The target is the HTH-type transcriptional regulator SarZ from an Acidimicrobiia bacterium.

Target sequence: MTLQESVTCLDGAIALGVRREVKRHNLHANEFAVLQLFAKRDEWSATQLLDHLDIDPSRMSRLVAKMVDNRLLRRRRGRTDRRVVYLTLTDRGSQLAEEISKQMNAHEAMLLRGVGTRELAGFQSTTAKIKKNLQKLE

Starting binder sequence: SRIEELKEEKEYYHRLLSKVNKKINERINKGNALAKKLKAKMKENGGKVDEELLKEYNKVFKEQDPYMDEDNRLFAKYSKVESELVKEQKKQN

Folding the sequences together gives this model.
Amino acid sequence: MTLQESVTCLDGAIALGVRREVKRHNLHANEFAVLQLFAKRDEWSATQLLDHLDIDPSRMSRLVAKMVDNRLLRRRRGRTDRRVVYLTLTDRGSQLAEEISKQMNAHEAMLLRGVGTRELAGFQSTTAKIKKNLQKLE
Amino acid sequence: SRIEELKEEKEYYHRLLSKVNKKINERINKGNALAKKLKAKMKENGGKVDEELLKEYNKVFKEQDPYMDEDNRLFAKYSKVESELVKEQKKQN
């Protein structure tokens, strides 16, 4: 099995879990991605979200408006710089984000069944070395 | 019925929230367009900010304030109705 074949298999395994949760909750893929980011931080500006999503500002604006309209997000003014608009989860948005996170964690746990700690550490070390070699090509 | 009255009131506030959301989003889009112009002008002018464009940008942000206040007020009302609806629905289990 080539490196390319292995990576394609692993990507497909993760994507299966993502597609299942997107479909289960009747979400757009970008809505799912935003909800996952709130596991890392309680408040995000649109600019901060743009750094993590590969979409343009116009598409981000429409995405946020849709999520606000669906009662998943709320807008609030920055307390220090009132020109900054932050996004927070509603109670409904928080419950959905928690359920998604739980299901994705369970999915990954299933994928790692029978994978020893030493095996996983070796994979992570190999990935780091490959990443370093990639940086030399750029 | 009480449940139907609450559902109608929830829908009323949801419609008002959607209208305010549209007003806020329109002004965010205008602000984004002005921010792009500001950045382009700064590049053209050796890093100097165009003060007139900056004033226009700040005005658009200030124009959002009454809509943000209305959004907060309406969301509080919507949330109260939704909480009461859930309580009434549980009684009819």
């Amino acid at each position: 099995m080539t490196l390319q074949e292995s990576v394609t298999c692993l990507d497909g395994a993760i994507a299966l879990g993502v597609r299942r949760e997107v479909k289960r909750h009747n979400l757009h893929a970008n809505e799912f991605a935003v909800l996952q980011l709130f596991a890392k931080r309680d408040e995000w500006s649109a600019t901060q979200l743009l750094d993590h999503l590969d979409i343009d500002p116009s598409r981000m604006s429409r995405l946020v408006a849709k999520m606000v309209d669906n009662r998943l997000l709320r807008r609030r003014r920055g307390r220090t710089d009132r020109r900054v608009v932050y996004l927070t989860l509603t109670d409904r948005g928080s419950q959905l984000a928690e359920e998604i996170s739980k299901q994705m964690n369970a999915h990954e746990a299933m994928l790692l069944r029978g994978v020893g700690t030493r095996e996983l550490a070796g994979f992570q070390s190999t990935t780091a070395k490959i990443k370093k070699n990639l940086q030399k090509l750029e | 019925s009480r449940i139907e009255e609450l559902k109608e009131e929830k829908e009323y506030y949801h419609r008002l929230l959607s209208k305010v959301n549209k007003k806020i989003n329109e002004r965010i889009n205008k602000g984004n367009a002005l921010a792009k112009k500001l950045k382009a002008k700064m590049k053209e002018n050796g890093g100097k900010v165009d003060e007139e464009l900056l004033k226009e940008y700040n005005k658009v942000f200030k124009e959002q304030d009454p809509y943000m206040d209305e959004d907060n007020r309406l969301f509080a009302k919507y949330s109260k109705v939704e909480s009461e609806l859930v309580k009434e629905q549980k009684k009819q289990n």

Every structure and binding outcome described here is a prediction drawn from a modeled interface, and none is measured.

## Step 1: Leu17

The first swap puts methionine in place of Leu17, a residue of the binder's first helix with no lasting target contact. Predicted binding is weaker than for the starting design, which remains the parent, the best design so far and the basis of the next swap. The methionine only grazes target Arg74, and binder Met68 gains contact with target Arg77. Neither change explains the loss.

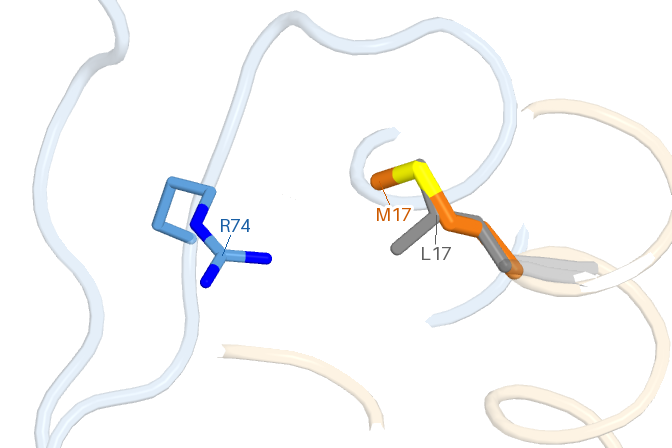
Methionine (orange) in place of binder Leu17 (gray), with target Arg74 (blue). Only one of the repeated predictions is pictured each time, with dashes for its possible hydrogen bonds; some don't hold up in repeat predictions, and the text doesn't count them.

## Step 2: Ile24

Aspartate is tried in place of the binder's Ile24, which rests against target Arg75. Predicted affinity is far lower, and the parent is kept. The model cannot place this variant on the target with confidence. A negative charge might seem a natural partner for arginine, but the isoleucine probably covers the nonpolar stem of that side chain, where a carboxylate would be costly to bury.

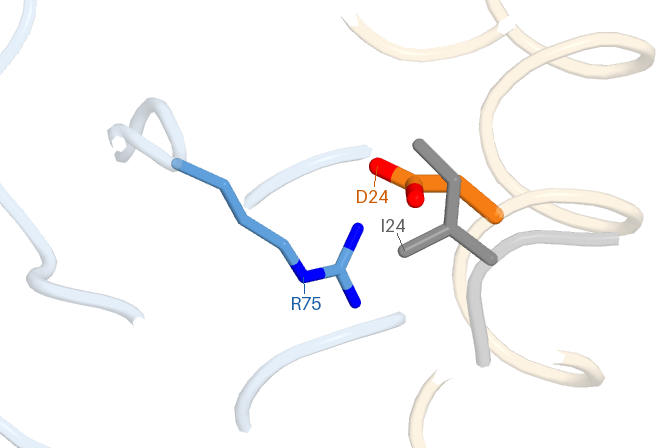
Aspartate in place of binder Ile24, with target Arg75.

## Step 3: Met68

This step puts glutamine in place of Met68, which extends from the binder's second helix to lie over target Arg75 and Arg76. The swap is predicted to be harmful and is dropped. Glutamine only brushes target Arg75 and Arg77, and a new salt bridge from binder Asp65 to target Arg82 does not compensate. Since the two side chains are similar in length, methionine's nonpolar character is likely what suits this stretch of target strand.

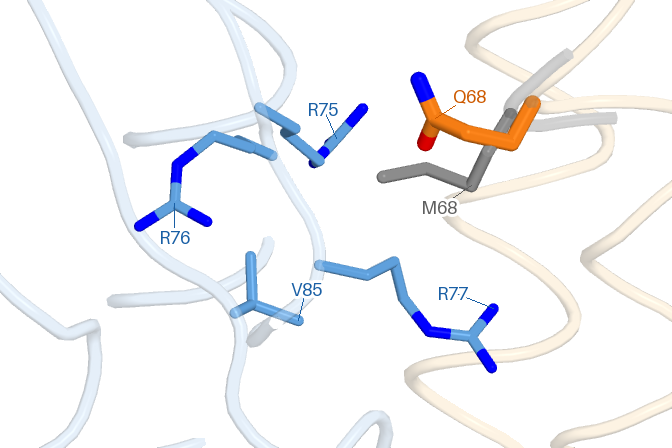
Glutamine in place of binder Met68, with target Arg75, Arg76, Arg77 and Val85.

## Step 4: Asn72

The binder receives glycine in place of Asn72, whose amide hydrogen-bonds to target Arg74. By the model, the variant is less likely to bind, so the parent stands. Glycine makes only marginal contact with that arginine. The loss of the hydrogen bond is a plausible cause, and glycine may also loosen the second helix.

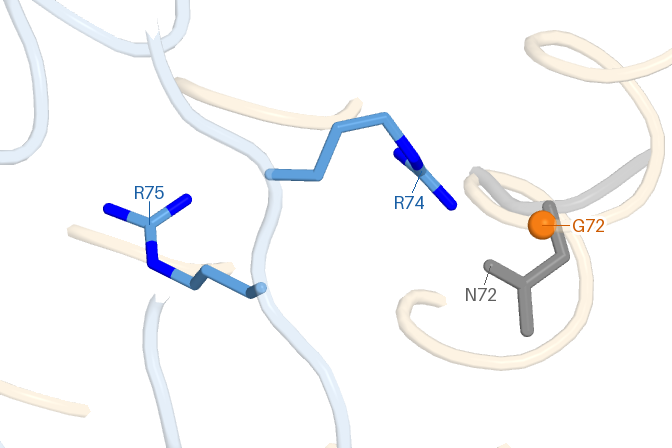
Glycine in place of binder Asn72, with target Arg74 and Arg75.

## Step 5: Phe75

Here arginine is in place of the binder's Phe75, whose ring lies against target Arg74 and Thr90. The swap is expected to reduce affinity sharply and is discarded. No reliable bound arrangement emerges. The likely penalty is twofold, as a flat, nonpolar surface disappears and a positive charge arrives beside a target arginine.

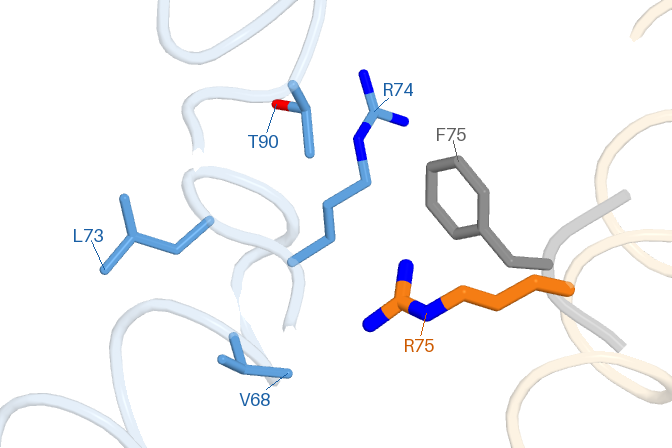
Arginine in place of binder Phe75, with target Val68, Leu73, Arg74 and Thr90.

## Step 6: Asn21

Tyrosine goes in place of the binder's Asn21, which touches target Val68 and hydrogen-bonds to target Arg75 and the backbone of target Ala65. Predicted binding is much weaker, and the starting design is still the parent. How this variant would sit on the target is uncertain. The small amide links a target helix and strand, and a bulky ring probably can neither fit that space nor reproduce the bonds.

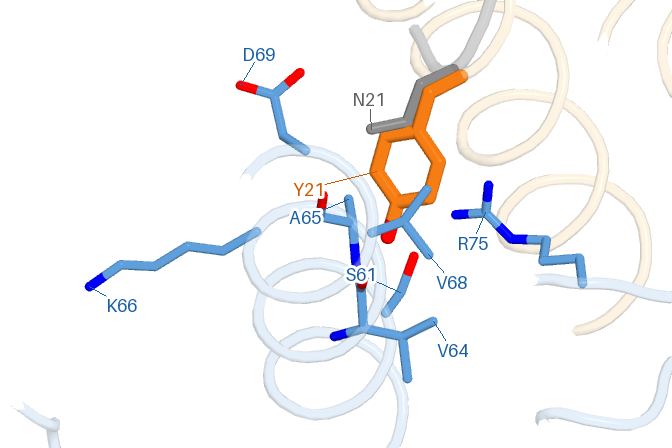
Tyrosine in place of binder Asn21, overlaid on the parent's pose, with target residues including Ala65, Val68 and Arg75.

## Step 7: Ile24

This swap sets threonine in place of the binder's Ile24, the residue resting on target Arg75. Predicted affinity is higher, and the variant becomes the parent.

Threonine keeps that contact, while binder Asn25 gains a hydrogen bond to the same arginine. Binder Ile28 shifts from target Arg75 to Val85, binder Tyr57 meets target Arg83, and binder Phe61 loses a backbone hydrogen bond to target Arg77. Unlike aspartate, threonine is uncharged and retains isoleucine's branching near the backbone, so it may preserve the packing while leaving its neighbors room to settle.

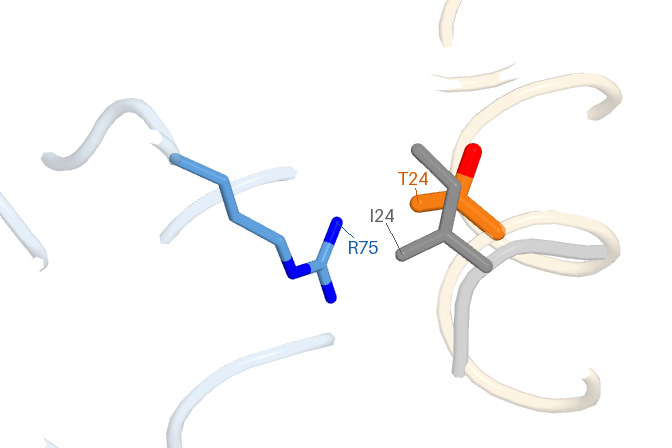
Threonine in place of binder Ile24, with target Arg75.

## Step 8: Phe61

Glutamate is introduced in place of the binder's Phe61, which in this parent contacts target Arg77, Arg82 and Arg83. The model makes the variant less likely to bind, and it is set aside. The new residue touches target Arg83 and forms a backbone hydrogen bond with target Arg77, but makes no salt bridge. A broad ring apparently serves this arginine cluster better than an opposite charge left unpaired.

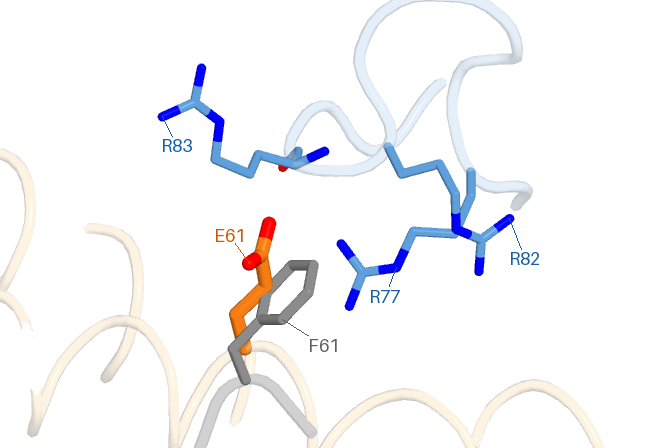
Glutamate in place of binder Phe61, with target Arg77, Arg82 and Arg83.

## Step 9: Tyr57

The step places isoleucine in place of the binder's Tyr57, which leans on target Arg83. Predicted binding is about the same, and the parent is retained. Isoleucine has no persistent target contact. Binder Phe61 loses touch with target Arg77 and Arg82, while binder Met68 reaches target Val85. These changes may offset one another, or the tyrosine contact may contribute little.

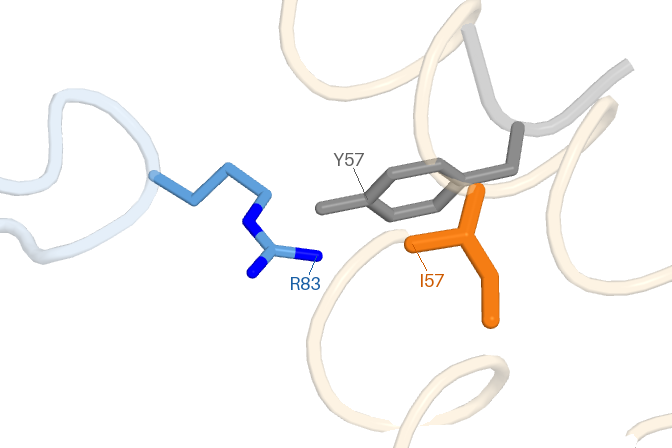
Isoleucine in place of binder Tyr57, with target Arg83.

## Step 10: Gln64

The binder takes arginine in place of Gln64, which lies against target Arg77 and hydrogen-bonds to it. The swap is expected to enhance affinity, and it joins Thr24 in a new parent.

The arginine rests against target Arg83 and hydrogen-bonds to the backbone of target Arg82 and Arg83. Binder Ile28, Asp65 and Met68 add packing with target Arg75, Arg77 and Val85, respectively. Binder Tyr57 leaves target Arg83, and binder Phe61 leaves target Arg77 and Arg82. Arginine's length probably lets it reach the loop's carbonyl oxygens, which would explain why a positive charge suits such a positive neighborhood.

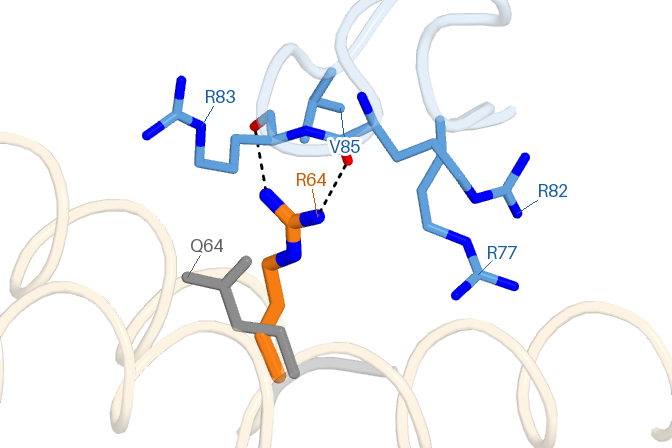
Arginine in place of binder Gln64, with target Arg77, Arg82, Arg83 and Val85.

## Step 11: Asn72

Aspartate is put in place of the binder's Asn72, a hydrogen-bond partner of target Arg74. Predicted affinity hardly moves, and the parent keeps its asparagine. A salt bridge replaces the hydrogen bond, but binder Met68 loses contact with target Arg76, and binder Asp71 loses a backbone hydrogen bond to target Arg74. Together with the glycine result, this suggests that the position needs a polar partner for the arginine, whether charged or neutral.

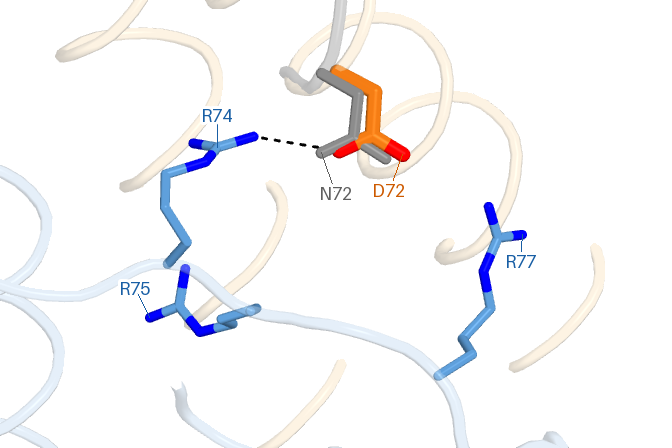
Aspartate in place of binder Asn72, with target Arg74, Arg75 and Arg77.

## Step 12: Lys7

Early in the binder's first helix, glutamate goes in place of Lys7, which has no regular contact with the target. The swap is predicted to be harmless but brings no gain, and it is not kept. Glutamate also stays clear of the target, so the charge reversal is probably too remote to matter.

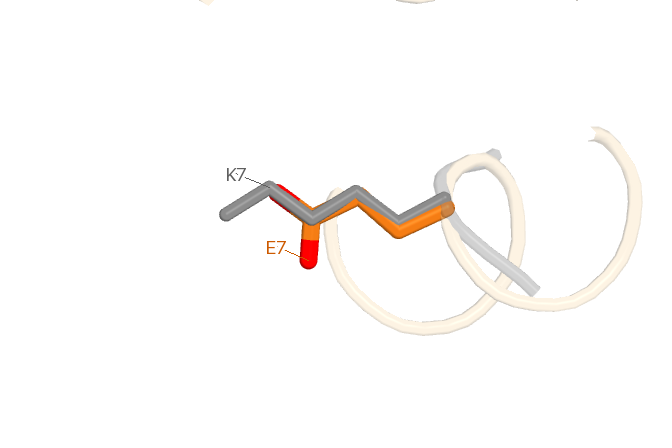
Glutamate in place of binder Lys7, with no target residue near enough to show.

## Step 13: Pro66

Alanine is tried in place of Pro66, which sits within the binder's second helix without engaging the target. By the model, the variant is about as likely to bind as the parent, which stays. Alanine makes no lasting contact either, though binder Arg64 now touches target Val85 and binder Asp71 loses its backbone hydrogen bond to target Arg74. Alanine generally suits a helix better than proline, but the interface seems to accommodate both.

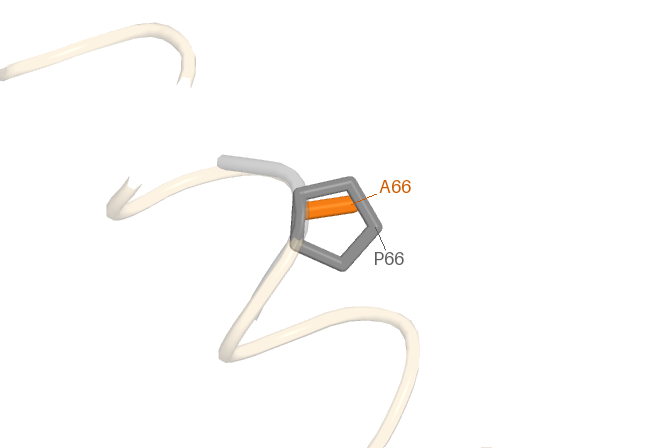
Alanine in place of binder Pro66, with no target residue in range.

## Step 14: Asn93

This swap puts glutamine in place of Asn93, the binder's C-terminal residue, which lies off the interface. Predicted binding is essentially unchanged, as is the parent. Glutamine likewise forms no stable contact, so its extra length presumably has nothing to act on.

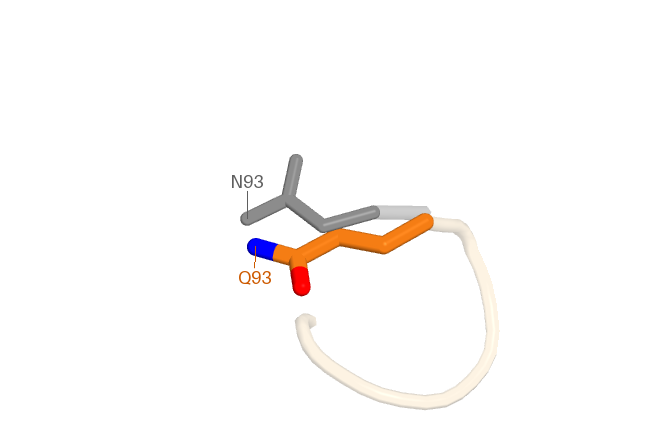
Glutamine in place of binder Asn93, with no target residue nearby.

## Step 15: Gln89

Late in the binder's second helix, glutamate stands in place of Gln89, which has no sustained target contact. No appreciable change in affinity is expected, and the swap is left behind. Binder Tyr57 regains its contact with target Arg83, but the glutamate itself stays away from the target, probably too far for its charge to help.

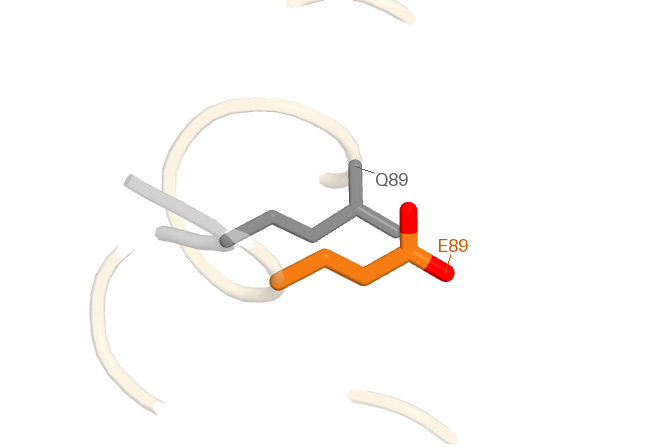
Glutamate in place of binder Gln89, with no target residue close enough to draw.

## Step 16: Met68

Alanine goes in place of the binder's Met68, which now spans target Arg75, Arg76, Arg77 and Val85. Predicted affinity is lower, and the parent keeps its methionine.

Of those partners, alanine retains only Arg77. Binder Asp65 loses its packing with that arginine and binder Asp71 its backbone hydrogen bond to target Arg74, although binder Tyr57 touches target Arg83 again. With glutamine long but polar and alanine nonpolar but short, the site appears to need both reach and hydrophobicity.

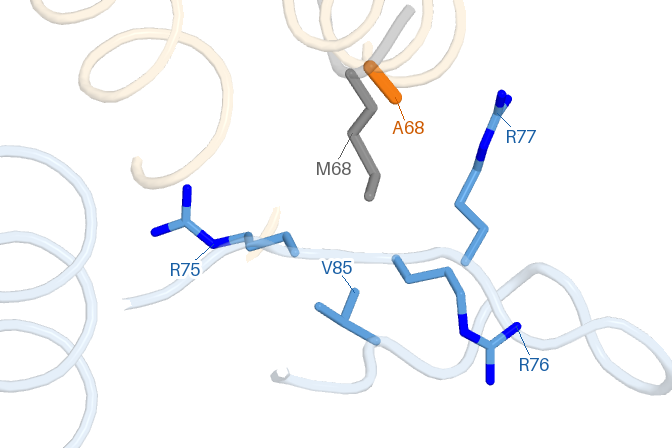
Alanine in place of binder Met68, with target Arg75, Arg76, Arg77 and Val85.

## The resulting design

The best design carries threonine in place of Ile24 and arginine in place of Gln64. Its predicted binding is much stronger than that of the starting design, and its interface is modeled with confidence.

Final binder sequence: SRIEELKEEKEYYHRLLSKVNKKTNERINKGNALAKKLKAKMKENGGKVDEELLKEYNKVFKERDPYMDEDNRLFAKYSKVESELVKEQKKQN

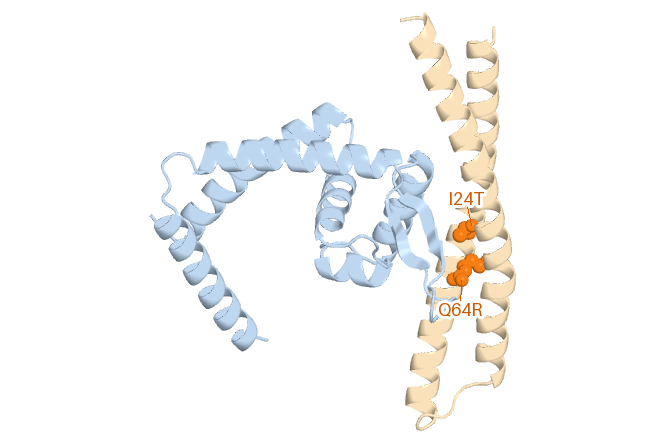
The final complex, with the target in pale blue, the binder in pale orange and the side chains of binder Thr24 and Arg64 as orange spheres.

## What the target wants from a binder

Along the binder's first helix, the predictions favor a small amide at position 21, linking target Ala65 and Arg75, and a compact, uncharged, branched residue at 24, best of those tried as threonine. Binder His14 and Ser18 hydrogen-bond to target Asp69, binder Asn25 and Asn29 to target Ser61, and binder Ile28 covers target Arg75 and Val85, though no swap tests these positions.

On the binder's second helix, the predictions favor aromatic rings at 61 and 75 and a long, nonpolar side chain at 68, all lying against target arginines. They also favor arginine at 64, reaching the backbone of the target loop, and asparagine or aspartate at 72, facing target Arg74. Binder Asp65 and Asp69 form salt bridges with target Arg77, binder Asp71 pairs with target Arg74, and binder Tyr78 meets target Arg71, again without a direct test.

The largest predicted losses come from tyrosine at 21, aspartate at 24 and arginine at 75. Methionine at 17, glutamate at 61, glutamine or alanine at 68 and glycine at 72 are also disfavored, whereas the swaps at 7, 57, 66, 89 and 93 make little difference. Although this surface is rich in arginine, none of the added acidic residues improves predicted binding, and the model favors close packing against the arginines combined with well-placed hydrogen bonds.